The target is a TusA family sulfurtransferase from a Candidatus Bathyarchaeota archaeon: MSSEISSKPHVIDVRGYSCPYPQYFTMRALRTLREDEVLEILLDNLPSLEIVQDYARKHGCKSVSAEKIGDNVWKITIRK

The starting binder is a nanobody, numbered sequentially along its chain: QVQLVESGGGLVQAGDSLRLSCAASGLDLFFYRMGWFRQAPGREREFVASIYRNGGARYGTDSVKGRFAISRDNAKNTMYLQMNSLKPEDTAVYYCAARDVLSLSLEYDYWGQGTQVTVSS

Predicted structure:
Amino acid sequence: MSSEISSKPHVIDVRGYSCPYPQYFTMRALRTLREDEVLEILLDNLPSLEIVQDYARKHGCKSVSAEKIGDNVWKITIRK
Amino acid sequence: QVQLVESGGGLVQAGDSLRLSCAASGLDLFFYRMGWFRQAPGREREFVASIYRNGGARYGTDSVKGRFAISRDNAKNTMYLQMNSLKPEDTAVYYCAARDVLSLSLEYDYWGQGTQVTVSS
Repeated sequence: MSSEISSKPHVIDVRGYSCPYPQYFTMRALRTLREDEVLEILLDNLPSLEIVQDYARKHGCKSVSAEKIGDNVWKITIRK
Repeated sequence: QVQLVESGGGLVQAGDSLRLSCAASGLDLFFYRMGWFRQAPGREREFVASIYRNGGARYGTDSVKGRFAISRDNAKNTMYLQMNSLKPEDTAVYYCAARDVLSLSLEYDYWGQGTQVTVSS
């Protein structure tokens, strides 16, 4: 990813981390957001893909989705 | 207070190698994405390379990827850029940069003062 992403979306890049750090960083980021704000998470750890989504669903986030956006790059989008 | 200090720049001839270092203080690199940028006079700052905590690397262009190697030493809180087969086009001020994983942005938050690399033909 060579281009800088705009500050409009709230984004954390947790690639290069293994369990439990993607979930930990997601929890920390969600706690700073207000209701209806959107968080995007970039990750490359497949076990964390489901763990982070399950965390968001269990903790009352309004929507959660994931998409593959590149070779070993996944984006989770969470609306709080 | 967070500080990033680059070193290792200088004047060299085309074909030579240089190794840049970026010493970080006031931050734990475990929680930061690190990278190198460069800026030649009259040009926009350009991405050179970045490195994930696990050592995975990304490069700005194929030309850089074939000649430059980014690395990190987490125990020394230091990042490196090995530059081989240098060309006059690589002449620029090279900047070390760091971004907090939790900053809710992919923009780099901390920047060093830069180190000059000059490659004569």

The site spans a target strand (His10 to Asp13), the following loop (Val14 to Tyr17) and a helix carrying Tyr21, Phe25, Arg28 and Ala29. The binder's CDR3 pairs with the strand and leans on the helix, CDR2 covers the loop, and CDR1 reaches all three. Every structure and outcome here comes from computational prediction of the interface, not from measurement.

## Mutant 1: position 53

The change is lysine in place of Arg53, a CDR2 residue resting on the target's Tyr17. With this change, the modelled complex holds about as well as before, and the starting sequence remains the working design. Lysine, also long and positive, keeps the same contact. The binder's Arg99 loses its salt bridge to target Asp13 at no evident cost.

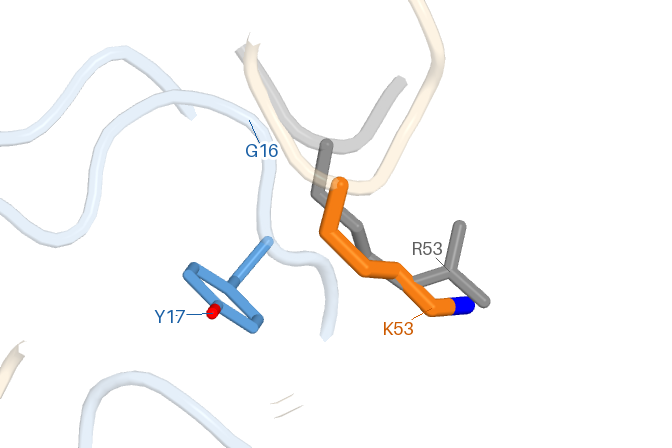
Lysine in place of Arg53, with the old side chain gray, the new one orange, and target Gly16 and Tyr17 blue. Dashes in these pictures mark polar contacts in a single prediction; the text counts only contacts that most of the models share.

## Mutant 2: positions 52 and 101

Glutamate goes in place of Tyr52, which hydrogen-bonds to target Arg15 and lies against Gly16, and isoleucine in place of Val101, which touches target Tyr17 and Phe25. The pair renders the binder less potent in prediction. No reliable pose emerges, so neither the lost ring nor the added bulk can be singled out.

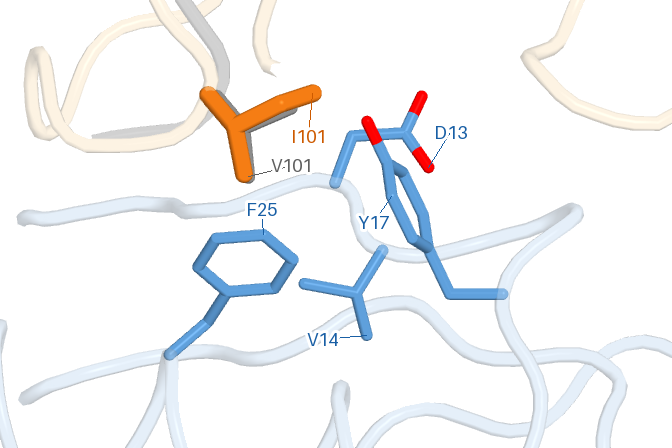
Isoleucine in place of Val101, near target Asp13, Val14, Tyr17 and Phe25.

## Mutant 3: position 106

This mutant has isoleucine in place of Leu106, the CDR3 residue lying against target Val11. Once the change is made, the predicted interaction is severely undermined. The model cannot place the binder with confidence. Since the two residues are equally large and similarly hydrophobic, isoleucine's branch near the backbone may be the difficulty.

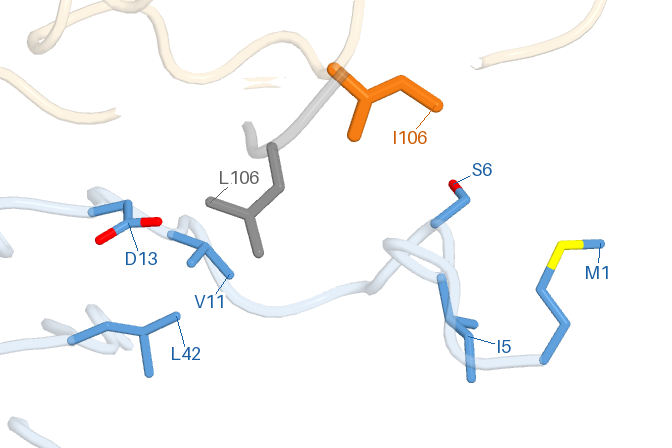
Isoleucine in place of Leu106, near target Val11, Asp13 and Leu42.

## Mutant 4: positions 52, 102 and 106

Tryptophan goes in place of Tyr52, and glutamine in place of both Leu102 and Leu106. The originals touch the target's Arg15 and Gly16, Phe25 and Arg28, and Val11, respectively. The variant is predicted to associate far less readily than the working design. Its pose is uncertain; making both leucines polar could be costly, as could the larger ring.

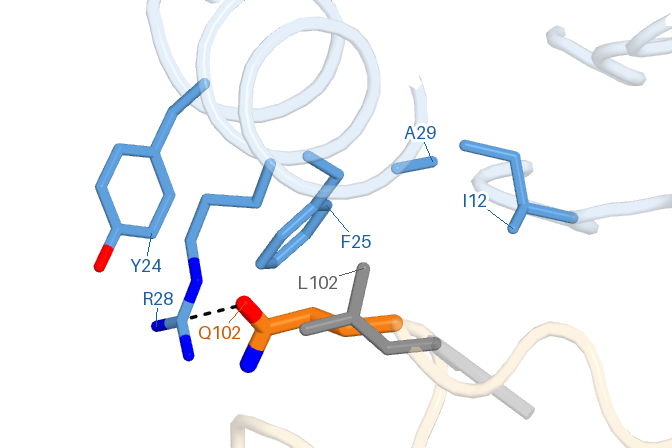
Glutamine in place of Leu102, near target Phe25, Arg28 and Ala29.

## Mutant 5: positions 33, 102 and 104

Phenylalanine goes in place of Arg33, which forms a salt bridge with target Asp13, and tyrosine in place of Leu102, on the target helix. Valine in place of Leu104 alters a residue that touches target His10 and Ala29 and bonds to the Val11 backbone. The computed result is a large regression. Without a trustworthy pose, the cause remains unresolved.

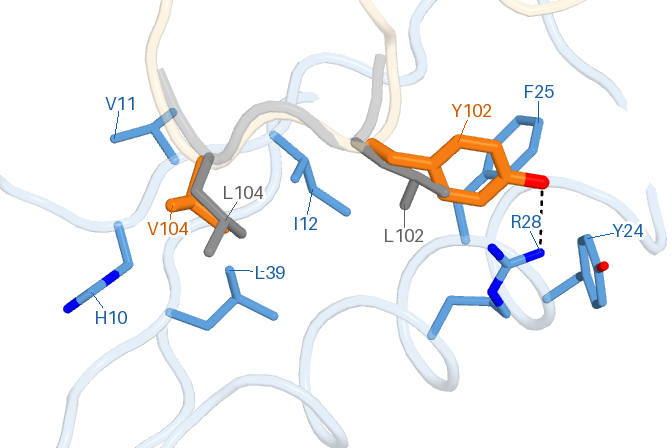
Valine in place of Leu104 and tyrosine in place of Leu102, near target His10, Val11, Phe25 and Arg28.

## Mutant 6: positions 52 and 102

Lysine goes in place of Tyr52, beside target Arg15, and glutamine in place of Leu102, against target Phe25 and Arg28. The binder bearing both falls far short of the working design in prediction. No dependable pose is found. Lysine might repel Arg15, while glutamine would offer Phe25 a poorer hydrophobic partner.

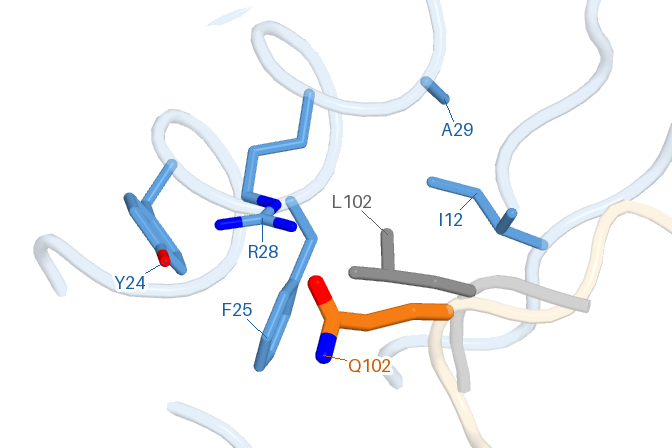
Glutamine in place of Leu102, among target Ile12, Tyr24, Phe25 and Arg28.

## Mutant 7: positions 31, 102 and 107

Tyrosine goes in place of Phe31 and methionine in place of Leu102, both neighbours of target Phe25, with lysine in place of Glu107, which has no lasting contact. The modelled complex stays about as strong, and the changes are not kept. Tyr31 still meets Phe25, Met102 keeps leucine's contacts and adds target Ala29, and Lys107 stays free. Retaining a ring and a flexible hydrophobic chain seems sufficient here.

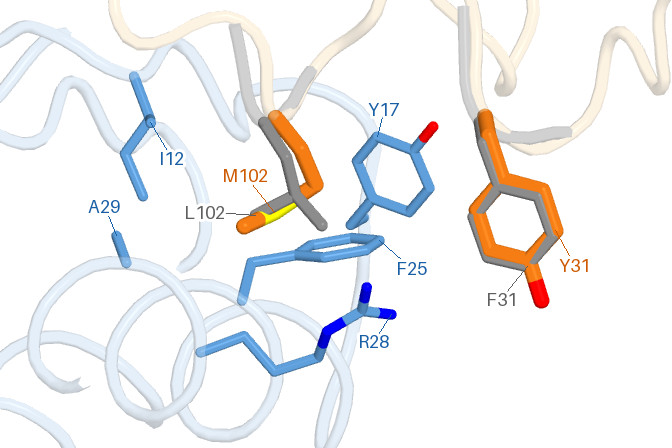
Methionine in place of Leu102 and tyrosine in place of Phe31, near target Phe25, Arg28 and Ala29.

## Mutant 8: positions 32, 105 and 107

Phenylalanine goes in place of both Tyr32, which grazes target Tyr17, and the unengaged Glu107. Alanine goes in place of Ser105, whose backbone bonds to target Val11. These changes lower the binder's expected potency. The new rings add no contact, Ala105 loses the backbone bond, and binder Leu104 leaves target Ala29. Looser pairing with the strand is a plausible cause.

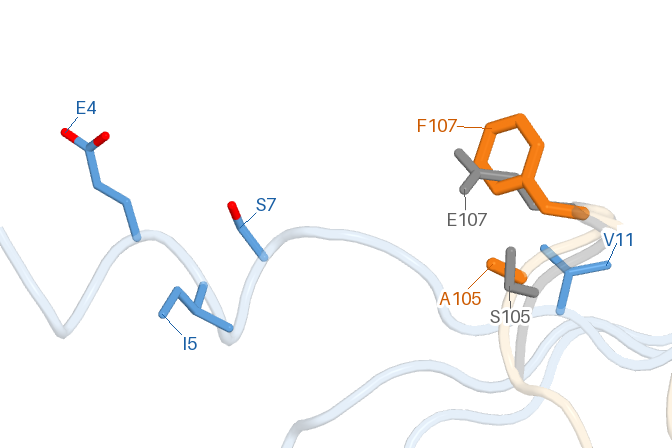
Phenylalanine in place of Glu107 and alanine in place of Ser105, near target Ile5, Ser7 and Val11.

## Mutant 9: positions 58 and 106

The changes are phenylalanine in place of Arg58, which has no stable contact, and tyrosine in place of Leu106, against target Val11. Once they are made, the computed interaction is greatly weakened. The binder's placement is uncertain. A poor fit at 106 would echo the isoleucine result, though position 58 may contribute.

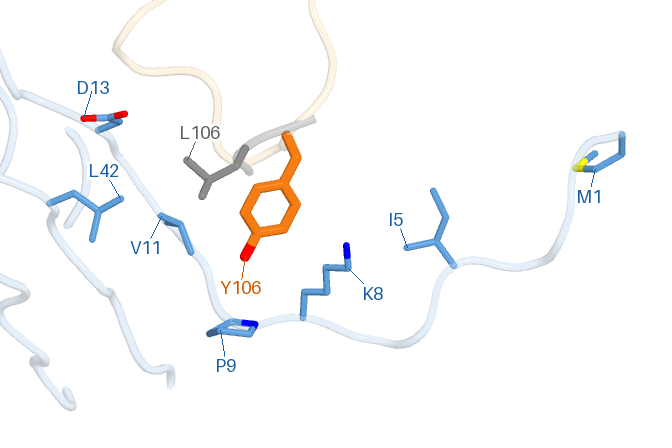
Tyrosine in place of Leu106, near target Val11, Asp13 and Leu42.

## Mutant 10: positions 33 and 105

Isoleucine goes in place of Arg33, which pairs with target Asp13 but sits near the like charge of Arg15. Threonine goes in place of Ser105, backbone-bonded to target Val11. The variant is predicted to associate more readily and becomes the working design.

Ile33 rests on Asp13, Thr105 keeps the backbone bond, and binder Tyr52 now touches and hydrogen-bonds to Asp13. Relieving repulsion may outweigh the lost salt bridge, and threonine generally suits strands, but their contributions cannot be separated.

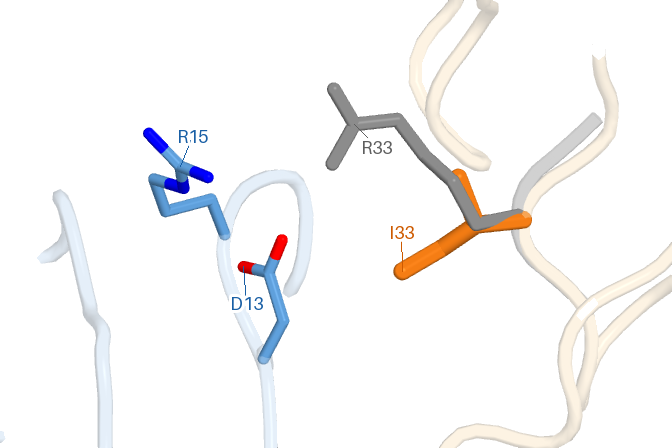
Isoleucine in place of Arg33, near target Asp13 and Arg15.

## Mutant 11: positions 32, 52 and 104

Aspartate goes in place of Tyr32, at the edge of target Tyr17. Phenylalanine goes in place of both Tyr52, hydrogen-bonded to target Asp13 and Arg15, and Leu104, against target His10, Ala29 and Leu33. Prediction shows a steep regression. Asp32 remains peripheral, Phe104 additionally reaches target Ile12 and Leu39, and Phe52 stays in contact without its hydrogen bonds. The missing hydroxyl may matter more than the extra packing.

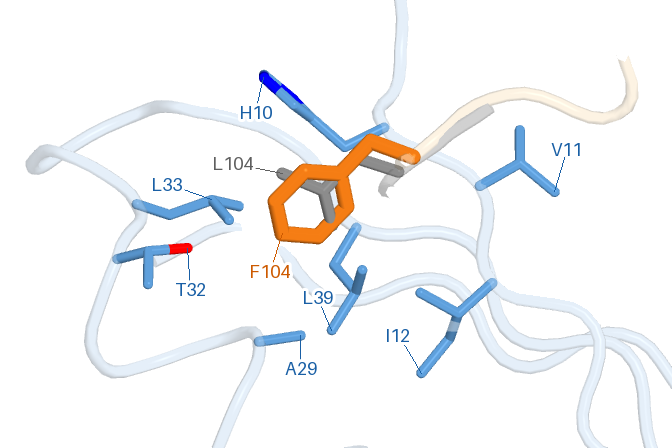
Phenylalanine in place of Leu104, near target His10, Ile12, Ala29, Leu33 and Leu39.

## Mutant 12: position 52

The only change is histidine in place of Tyr52, which touches and hydrogen-bonds to target Asp13 and Arg15. The binder bearing it underperforms the working design in the model. Histidine still bonds to Asp13 and touches Arg15, but loses the bond to Arg15 and the packing on Asp13. Its shorter ring probably cannot serve both fully.

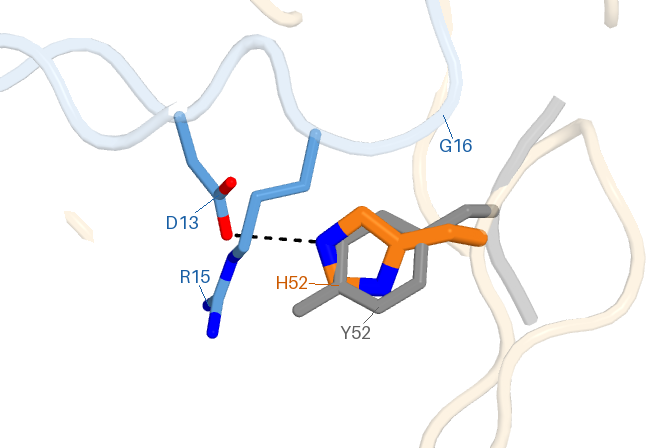
Histidine in place of Tyr52, near target Asp13, Arg15 and Gly16.

## Mutant 13: position 53

This mutant has valine in place of Arg53, which lies on target Tyr17. Owing to this change, the predicted complex strengthens, and valine joins the working design. It touches target Gly16 as well as Tyr17, while binder Ile33 leaves Asp13. A compact hydrophobic residue apparently fits this loop better than the long, charged arginine or lysine.

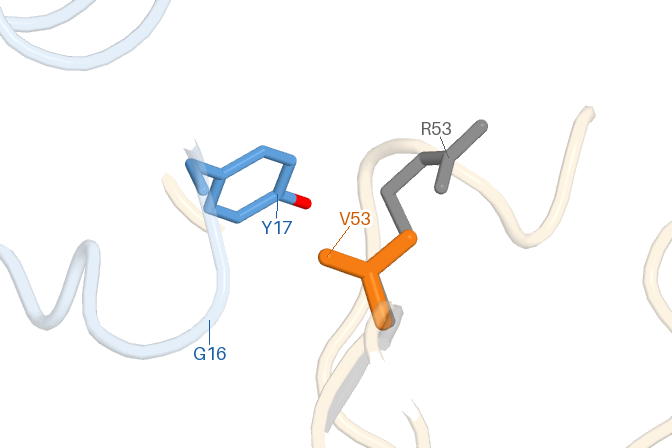
Valine in place of Arg53, near target Gly16 and Tyr17.

## Mutant 14: positions 53 and 101

Methionine goes in place of both Val53, on target Gly16 and Tyr17, and Val101, on target Tyr17 and Phe25. This renders the binder far less potent in prediction. No convincing pose results. Longer chains may crowd Tyr17, although position 53 has accommodated long residues before, which casts more suspicion on 101.

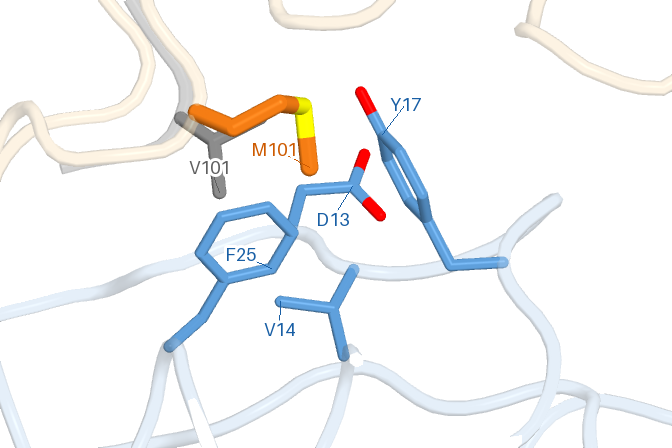
Methionine in place of Val101, near target Val14, Tyr17 and Phe25.

## Mutant 15: positions 56, 58 and 100

Arginine goes in place of Gly56, tyrosine in place of Arg58, and leucine in place of Asp100. None of the originals holds the target, though Arg58 now lies near the like-charged target Arg15. Once these changes are made, the modelled interaction is strengthened, and all are carried forward.

Arg56 forms a salt bridge with target Asp44, Tyr58 brushes Arg15, and Leu100 stays unengaged. Elsewhere, binder Arg99 nears Arg15 and Leu104 leaves target Leu33. Better charge matching in CDR2 is a likely explanation, though no change is tested alone.

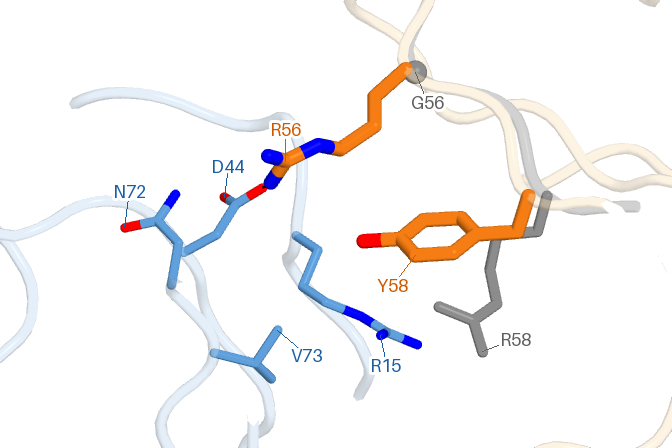
Tyrosine in place of Arg58 and arginine in place of Gly56, near target Arg15, Asp44 and Asn72.

## Mutant 16: positions 56 and 99

Leucine goes in place of Arg56 and threonine in place of Arg99, residues that form salt bridges with target Asp44 and Asp13, respectively. The variant is expected to associate much less readily. Leu56 scarcely reaches Asp44 and Thr99 disengages, though binder Ile33 returns to Asp13. Losing both charge pairs probably explains the drop.

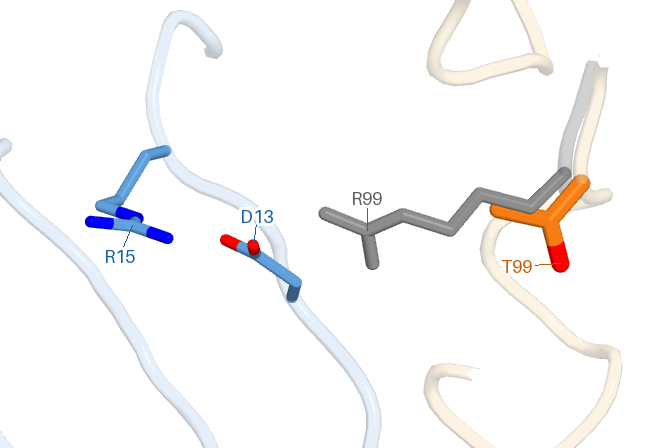
Threonine in place of Arg99, near target Asp13 and Arg15.

## Mutant 17: positions 101 and 104

Tryptophan goes in place of Val101, on target Tyr17 and Phe25, and asparagine in place of Leu104, which touches target His10 and Ala29 and bonds to Val11. The computed outcome is a large step back from the working design.

Trp101 trades Tyr17 for target Ile12 and a backbone bond to Asp13, while Asn104 retains only His10. Binder Leu102 leaves the helix, and both 104 and 105 lose their backbone bonds to Val11. The bulky ring, the polar replacement or both seem to dislodge CDR3.

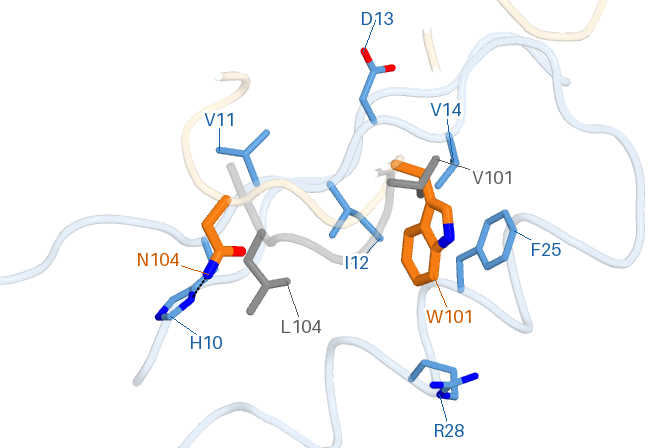
Tryptophan in place of Val101 and asparagine in place of Leu104, near target His10, Ile12, Asp13 and Phe25.

## Mutant 18: position 52

The change is aspartate in place of Tyr52, the hydrogen-bond partner of target Asp13 and Arg15. This binder is predicted to perform far below the working design. Its pose is unreliable, but aspartate lacks tyrosine's ring and reach, and might repel Asp13 despite the nearby Arg15.

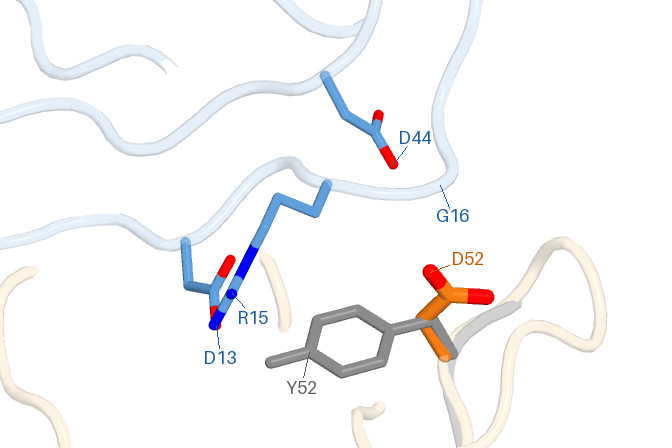
Aspartate in place of Tyr52, overlaid on the working design's pose near target Asp13, Arg15, Gly16 and Asp44.

## Mutant 19: position 106

This mutant has proline in place of Leu106, which now touches target Val11, Asp13 and Leu42. Owing to this change, the modelled complex weakens. Proline makes no lasting contact, binder Arg99 loses its salt bridge, and Leu104 leaves target Ala29, though Ile33 regains Asp13. Proline probably lacks leucine's reach and constrains the loop.

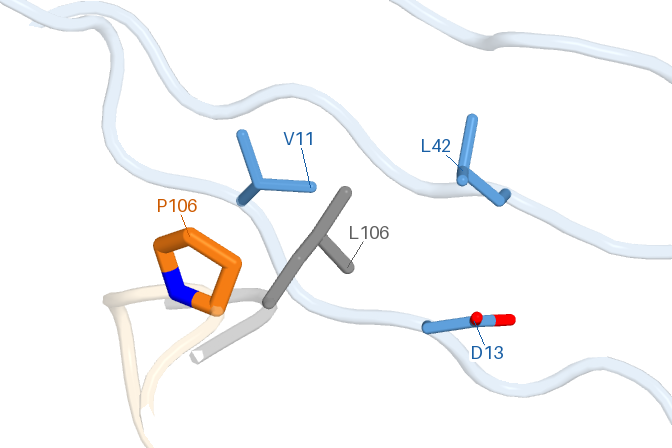
Proline in place of Leu106, near target Val11, Asp13 and Leu42.

## What this target favors

The best design is mutant 15: QVQLVESGGGLVQAGDSLRLSCAASGLDLFFYIMGWFRQAPGREREFVASIYVNGRAYYGTDSVKGRFAISRDNAKNTMYLQMNSLKPEDTAVYYCAARLVLSLTLEYDYWGQGTQVTVSS

It carries Ile33, Val53, Arg56, Tyr58, Leu100 and Thr105. Its interface is modelled with confidence and predicted to be far better than the starting one.

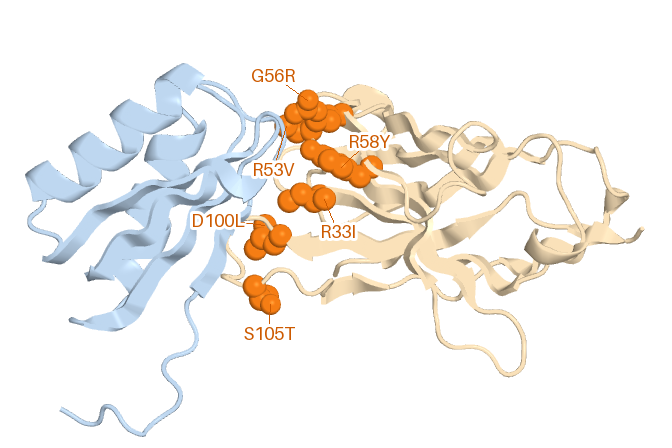
The whole final complex, with the target pale blue, the binder pale orange and side chains differing from the start as orange spheres.

The predictions favor a CDR3 that pairs with target Val11 through the backbones of binder residues 104 and 105, flanked by moderately sized hydrophobic side chains: valine at 101, leucine or methionine at 102, and leucine at 104 and 106. Binder rings at 30 and 31 cover target Tyr17, Tyr21 and Phe25.

In CDR2, they favor tyrosine at 52, bonding to target Asp13 and Arg15, and compact valine at 53. Arginines at 56 and 99 complement target Asp44 and Asp13, while uncharged residues at 33 and 58 appear preferable beside Arg15.

The clearest things to avoid are replacing Tyr52 or Leu106, each predicted to be costly even alone. Combined changes also argue against enlarging Val101, making 102 or 104 polar, or removing Arg56 and Arg99 together.